Varying a nanobody against a RHIM domain-containing protein

The starting design is a 120-residue nanobody that sits against a helical surface of a RHIM domain-containing protein from Micromonosporaceae. None of the binders described here has been made or assayed, so every structure and binding effect is a prediction.

Target sequence: MGVELIVAALAAGASAGITGTASQAITDTYGLLKQLIKRRFAGREQAREALEGEETEPGVWQTRIGDDLRQSGAADDGQILAAARELLALADPRTAATFNISGTVHGAVGQFYEQVSFDQRTQTSEPRPPQDPAAH

Starting nanobody: QVQLQESGGGLVQAGGSLRLSCAASGSVSDLLLVGWYRQAPGKQRELVAHSLIGAPPGYADSVKGRFTISRDNAKNTVYLQMNSLKPEDTAVYYCNAFRKSRRGEFEEYWGQGTQVTVSS

Here is the predicted structure of the unmutated complex.
Amino acid sequence: MGVELIVAALAAGASAGITGTASQAITDTYGLLKQLIKRRFAGREQAREALEGEETEPGVWQTRIGDDLRQSGAADDGQILAAARELLALADPRTAATFNISGTVHGAVGQFYEQVSFDQRTQTSEPRPPQDPAAH
Amino acid sequence: QVQLQESGGGLVQAGGSLRLSCAASGSVSDLLLVGWYRQAPGKQRELVAHSLIGAPPGYADSVKGRFTISRDNAKNTVYLQMNSLKPEDTAVYYCNAFRKSRRGEFEEYWGQGTQVTVSS
């Protein structure tokens, strides 16, 4: 989960920057995320170099730095995960909703799509966690 | 430059409450990411709560529903309200913050820590 969240956030930040539509909050959070990861990548010069790129596809990020994110401990770093979560929520709210649903029930096998349970409410960057009818 | 100083730690019985304070020498509204970390003896330091400007706060699963992070801009202070304390919450608690420097980098600041001891 940590690697997937981080690469989704990096891709969203790069996309917003390339299109010139990034808010100051997106720009600052993207820069912070990269700096936090770069600290974890000390001694990993190829990974540090890859991190300087601007890749809009999460799969490319995962190919280039996914192993380094795991091996350096970046994927388990609470500061990195917090910055990645917020960047994704700011820059790509629809993808962020997928991670929020997954994070609500940590023991769940996969993600489930209960965000439609109240369509008359918001469907934006603040998805409601599903009620788990099997547990209650 | 920002200086952070924690206070409010101490000894408390299980089930009790404490409120930690982290006084900042600069404006709290200028701190992009603030957080509370804890480290128990023999364990790795862990993030327990964070607050990023413009976003809802986040919490570790172990403290969710019991701890609340907040900022008071008028007092330049970050708080951690800790309710329903358990012996497992015993640790040194550290305040952490990031501020964007004029050079475009983010400067990380840490407090000195405050001891929280929860007796059973």
């Amino acid at each position: 989960m940590g690697v997937e969240l981080i690469v989704a956030a990096l891709a969203a930040g790069a996309s917003a920057g390339i299109t010139g539509t990034a808010s100051q909050a997106i720009t600052d959070t993207y820069g912070l995320l990269k700096q936090l990861i770069k600290r974890r990548f000390a001694g990993r010069e190829q990974a540090r170099e890859a991190l300087e790129g601007e890749e809009t596809e999460p799969g490319v990020w995962q190919t280039r730095i996914g192993d380094d994110l795991r091996q350096s401990g970046a994927a388990d770093d609470g500061q990195i995960l917090a910055a990645a979560r917020e960047l994704l929520a700011l820059a790509d709210p629809r993808t962020a909703a997928t991670f929020n649903i997954s994070g609500t029930v940590h023991g769940a096998v996969g993600q489930f799509y209960e965000q439609v349970s109240f369509d008359q409410r918001t469907q934006t960057s603040e998805p409601r966690p599903p009620q788990d009818p099997a547990a209650h | 430059q920002v200086q952070l100083q924690e206070s409010g730690g101490g000894l408390v019985q299980a089930g009790g409450s404490l409120r930690l304070s982290c006084a900042a020498s600069g404006s709290v509204s200028d701190l992009l990411l603030v957080g509370w970390y804890r480290q128990a003896p023999g364990k790795q330091r862990e993030l327990v709560a964070h607050s990023l400007i413009g976003a809802p706060p986040g919490y570790a699963d172990s403290v969710k529903g019991r701890f609340t992070i907040s900022r008071d801009n008028a007092k330049n202070t970050v708080y951690l309200q800790m309710n329903s304390l358990k012996p497992e919450d015993t640790a040194v608690y550290y305040c952490n913050a990031f501020r964007k420097s004029r050079r475009g980098e983010f400067e990380e600041y840490w407090g000195q820590g405050t001891q929280v001891t929860v007796s059973s």

Numbering runs sequentially along each chain and follows no antibody scheme. The binder's L32 and L33 in CDR1, with F98 and F106 in CDR3, gather around the target's own L32. Beside this hydrophobic cluster, binder K100 and E108 form salt bridges with target D28 and R39, respectively. On another helix, target Q79 hydrogen-bonds to the binder's framework Y37, while target A82 and E86 meet H50 and L52 of CDR2. Each candidate is made from the running best, initially this design.

The first candidate replaces H with R at position 50 in CDR2. Introduced into the running best, this produces a large loss in predicted binding. Binder H50 rests against target A82, but the variant cannot be placed reliably on the target. A long, charged side chain may fit poorly there, although no new contacts are available to confirm it. H50 stays.

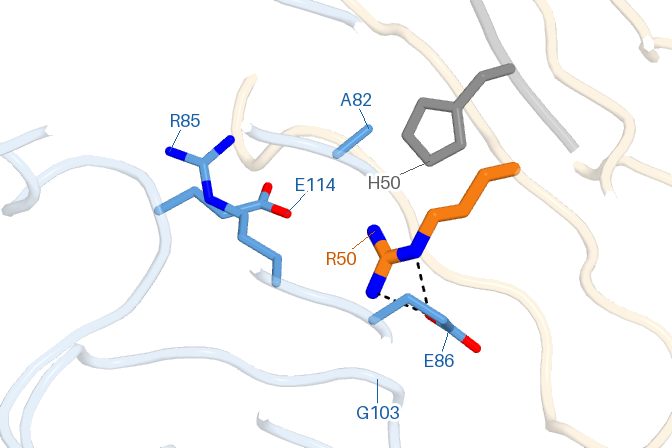
H to R at position 50 is shown near target A82, R85 and E86, with the old side chain gray, the new one orange and target residues blue. Each close-up shows one of several predicted models, with close polar atoms joined by dashes; the text goes by what most predictions agree on, which may be fewer bonds.

In silico, the affinity of the variant with P to E at position 56 is on par with the running best. This CDR2 proline has no lasting contact with the target, and the glutamate only grazes target H136. The binder shifts and its F106 settles against target Q35, with no net benefit, so P56 is retained.

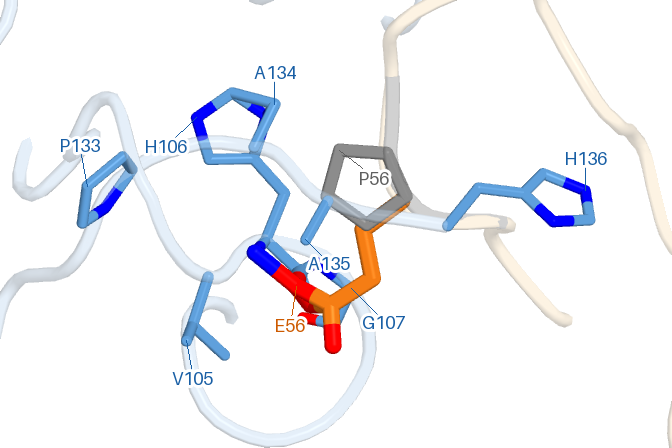
P to E at position 56 appears near target V105 and H136, with the old binder overlaid on the new pose.

Benchmarked against the running best, the candidate with A to L at position 55 ranks lower for predicted binding. The CDR2 alanine just reaches target E86, whereas leucine lies against target E86 and L90 in a shifted pose. Added contact need not help: covering a carboxylate with hydrocarbon may cost it water without offering a polar partner. A55 stays.

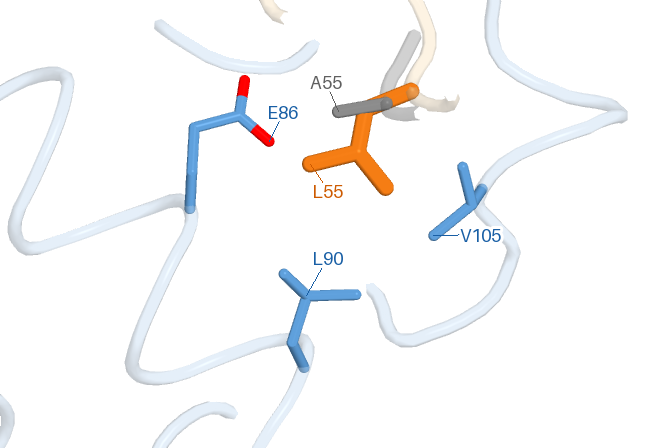
A to L at position 55 appears with target E86, L90 and V105, with the old binder overlaid on the new pose.

If you change F to R at position 106 in CDR3, predicted binding goes down sharply. The phenylalanine covers target D28, G31 and L32 and makes a backbone hydrogen bond to target Q35. No dependable pose emerges with arginine, which plausibly cannot stand in for a nonpolar ring in the hydrophobic cluster. The replacement is dropped.

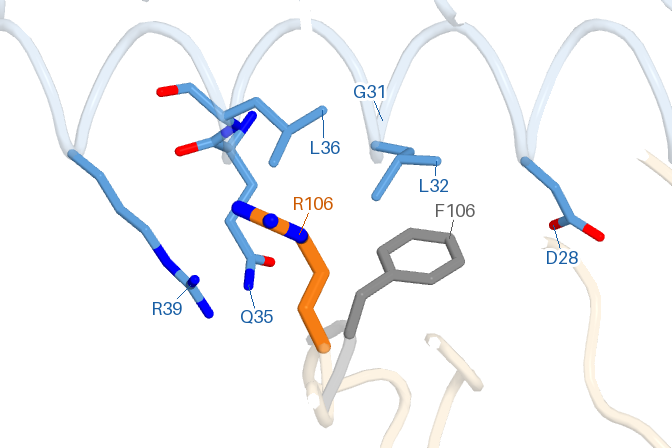
F to R at position 106 appears with target D28, G31, L32 and Q35, with the variant overlaid on the earlier pose.

Introduced into the running best, L to K at position 32 in CDR1 produces a gain in predicted binding. The leucine leans on target D28 and L32, while the lysine only brushes target T29 and L32. However, the binder moves, and its H50, L52 and E108 gain packing against target G78, A82 and R39, respectively. The benefit may come from this reseating more than from lysine's own contacts. K32 is carried forward.

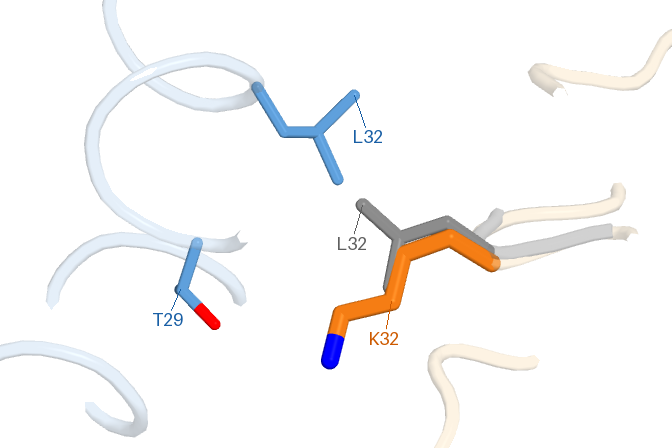
L to K at position 32 appears with target T29 and L32, with the old binder overlaid on the new pose.

With F to E at position 106, computed affinity declines steeply relative to the running best. The glutamate still touches target L32 and lies against target Q35, but the pose shifts and the backbone hydrogen bond disappears. Its negative charge also comes close to target D28, so repulsion probably compounds the loss of the ring. F106 stays.

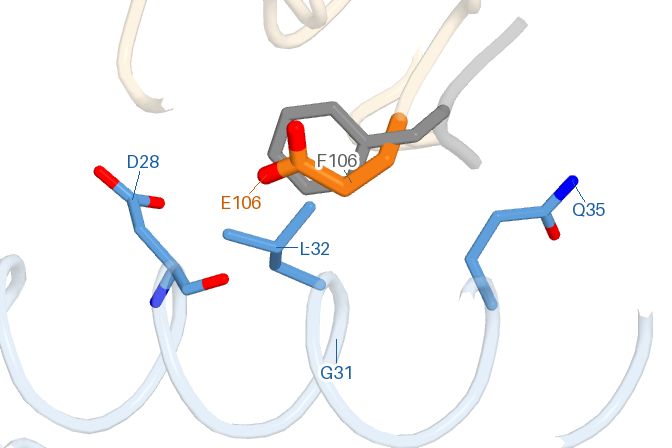
F to E at position 106 is shown with target D28, G31, L32 and Q35.

The next candidate combines K to W at position 32, H to Q at position 50, Y to I at position 59 and F to D at position 98. Against the running best, it ranks far lower for predicted binding, and its placement is uncertain. Beforehand, binder F98 contacts target L32, L36 and R39, and binder H50 contacts target G78, Q79 and A82, while the other two positions touch little or nothing. Aspartate beside two leucines is a reasonable suspect, but its effect is not isolated. All four replacements are discarded.

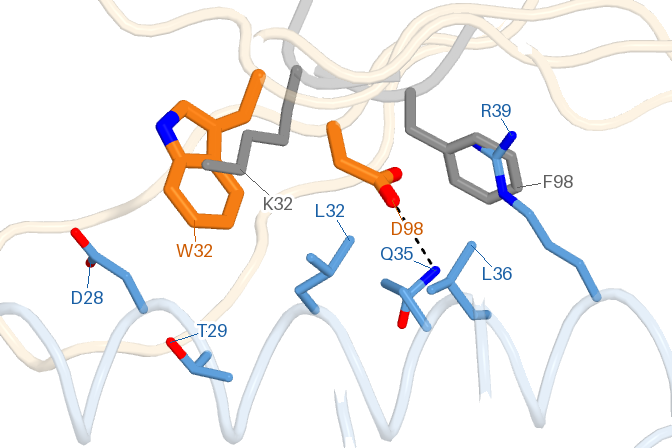
F to D at position 98 and K to W at position 32 are shown with target T29, L32, L36 and R39.

If you combine P to L at position 57, Y to N at position 59, F to Y at position 98 and E to K at position 105, predicted binding falls a long way. Binder P57 and Y59 in CDR2 have no consistent target partner, and E105 in CDR3 merely skims target Q35, leaving F98 as the only one closely engaged. Without a trustworthy pose for the variant, contacts cannot explain the loss. The running best is unchanged.

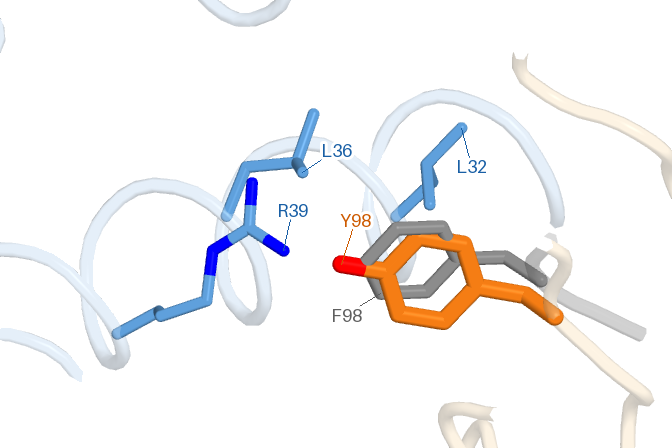
F to Y at position 98 appears with target L32, L36 and R39, with the variant overlaid on the earlier pose.

Introduced together, P to I at position 57, Y to G at position 59, F to Y at position 98 and K to R at position 100 produce a large loss in predicted binding. Binder I57 reaches target E86, binder Y98 hydrogen-bonds to target Q79, and binder R100 keeps the salt bridge to target D28 but not the packing. Binder G59 has no stable contact. As the pose shifts, binder H50 and L52 lose their packing on target G78 and A82. Altered CDR2 geometry could be responsible, though the replacements cannot be separated. The candidate is set aside.

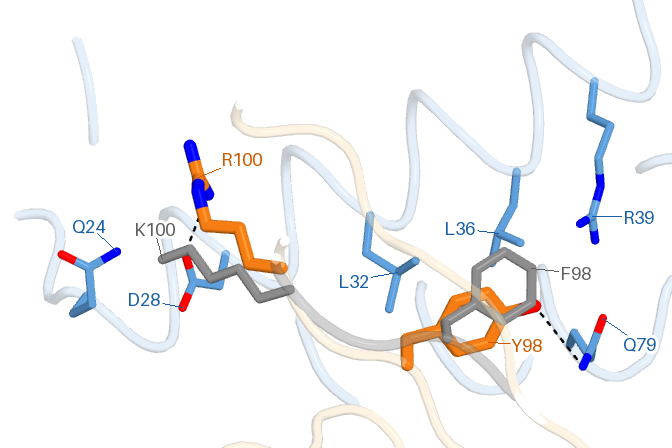
F to Y at position 98 and K to R at position 100 are shown with target D28, L32, L36 and Q79.

In silico, F to Y at position 98 alone improves affinity over the running best. The ring stays on target L32 and L36, and the residue now hydrogen-bonds to target R39, presumably through its hydroxyl. In the adjusted pose, binder A55 closes on target E86 while binder H50 leaves target G78. Tyrosine seems to suit this boundary between nonpolar and charged surface, suggesting that the two preceding losses depend on its companions. Y98 joins the running best.

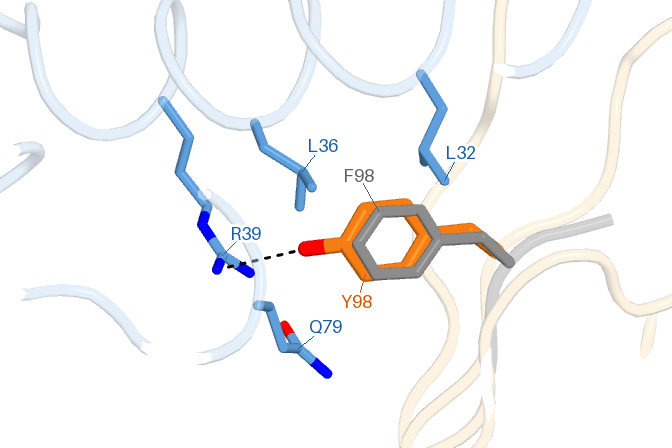
F to Y at position 98 is shown with target L32, L36, R39 and Q79.

Benchmarked against that design, the candidate with Y to I at position 98 ranks far lower for predicted binding. Isoleucine reaches target L32 but neither L36 nor R39. The binder shifts, and its L33, L47 and L52 lose packing on target L36, Q79 and A83, respectively, although its K32 gains a salt bridge to target D28. A shorter, branched side chain apparently cannot span the patch as a ring does. Y98 stays.

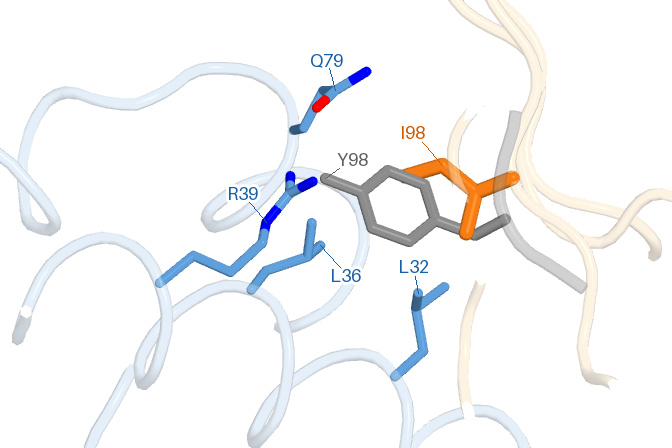
Y to I at position 98 is shown with target L32, L36, R39 and Q79.

If you change H to W at position 50, A to R at position 55, Y to F at position 98 and R to T at position 99, predicted binding goes up. Where histidine meets target Q79 and A82, tryptophan covers target G78 and Q79 and hydrogen-bonds to the G78 backbone. Binder R55 lies along target R85 and E86, giving E86 a salt bridge that neither alanine nor leucine can supply. Binder F98 keeps both target leucines but gives up the hydrogen bond, and position 99 has no regular contact before or after. The CDR2 pair plausibly drives the gain, although no replacement is isolated. All four are carried forward.

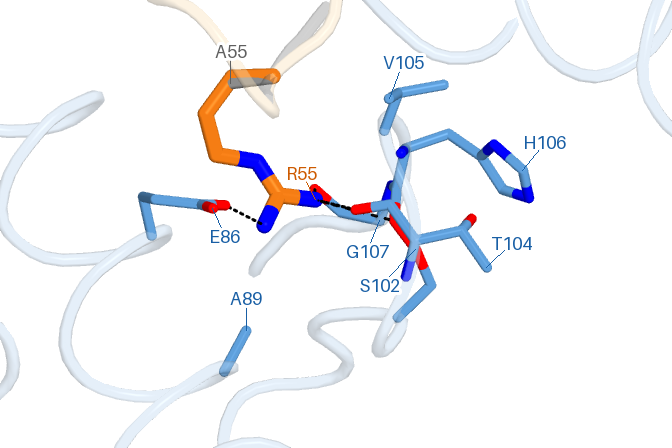
A to R at position 55 appears near target E86, A89 and V105, with the old binder overlaid on the new pose.

Introduced into the running best, G to R at position 35, I to L at position 53, Y to A at position 59 and E to P at position 105 produce a large loss in modelled binding. The CDR1 glycine scarcely meets target Q79. Arginine hydrogen-bonds to it but brings positive charge near target R39, and binder Y37 and W50 lose their hydrogen bonds to the target. The other three positions make at most glancing contact, so crowding and repulsion at position 35 are a likely but unproven cause. None is kept.

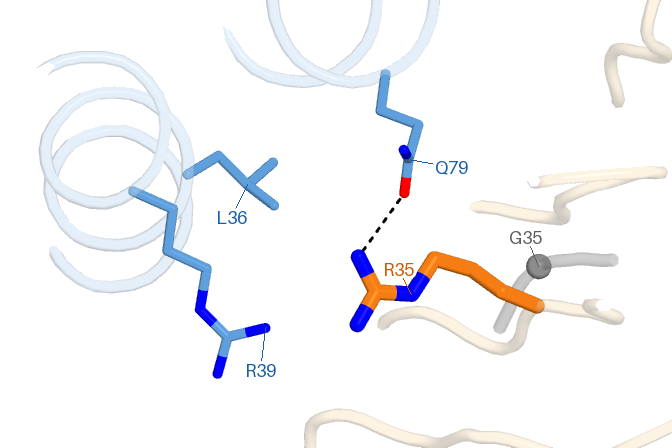
G to R at position 35 is shown with target L36, R39 and Q79.

Another candidate carries W to H at position 50, R to A at position 55, S to N at position 101 and F to W at position 106. Its computed affinity declines greatly relative to the running best. The CDR2 reversions remove the hydrogen bond to target G78 and the salt bridge to target E86. Binder W106 spreads onto target G31 and Q35 but lacks the backbone hydrogen bond, and binder K100 loses packing on target D28. Position 101 remains unengaged. Several losses may add up here, and the candidate is discarded.

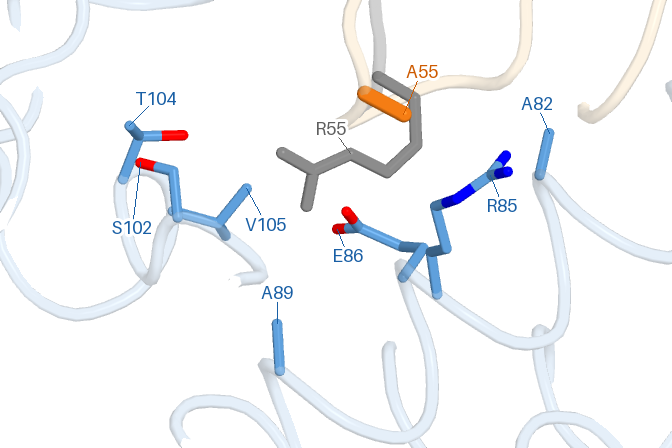
R to A at position 55 is shown with target A82, R85, E86 and A89.

Benchmarked against the running best, a candidate with G to A at position 35, L to I at position 52, Y to L at position 59 and F to W at position 106 ranks far lower for predicted binding. Positions 35 and 59 still touch little or nothing. Binder L52 contacts target A82, A83 and E86, whereas isoleucine contacts target L32 and A83. The backbone hydrogen bonds involving binder positions 50 and 106 vanish, and new polar links from binder K32 to target D28 and binder N96 to target R39 apparently do not compensate. No single replacement can be blamed, and none is kept.

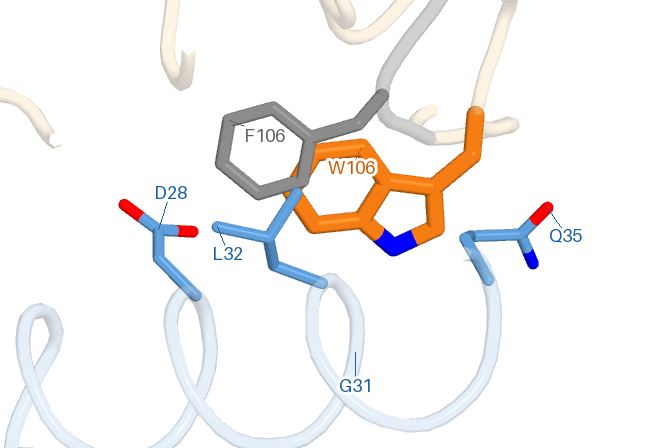
F to W at position 106 is shown with target D28, G31, L32 and Q35.

The best design overall carries L to K at position 32, H to W at position 50, A to R at position 55 and R to T at position 99. Its interface is modelled with confidence, and it is predicted to bind far better than the start.

Final nanobody: QVQLQESGGGLVQAGGSLRLSCAASGSVSDLKLVGWYRQAPGKQRELVAWSLIGRPPGYADSVKGRFTISRDNAKNTVYLQMNSLKPEDTAVYYCNAFTKSRRGEFEEYWGQGTQVTVSS

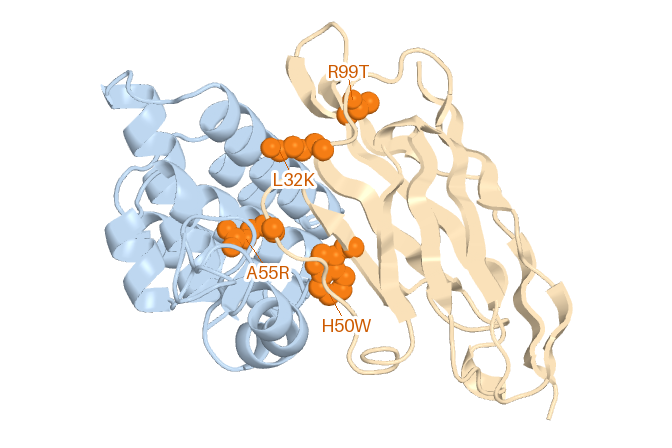
The final complex shows the target in pale blue and the binder in pale orange, with side chains that differ from the start as orange spheres.

Against this target, the predictions favor a hydrophobic center flanked by complementary charges. Binder L33 and an aromatic ring at position 98 cover target L32 and L36, with tyrosine ahead of phenylalanine in the one direct comparison, and phenylalanine is preferred at position 106. Binder K100, E108 and R55 pair with target D28, R39 and E86, respectively. Along target G78 to A83, binder Y37 and W50 supply hydrogen bonds while binder L47 and L52 supply packing. At binder position 32, a lightly touching lysine is favored over leucine.

The predictions disfavor either charge at binder position 106, arginine at 50, leucine at 55 and isoleucine at 98. Aspartate at 98, arginine at 35 and tryptophan at 106 also warrant caution, though each appears only alongside other replacements.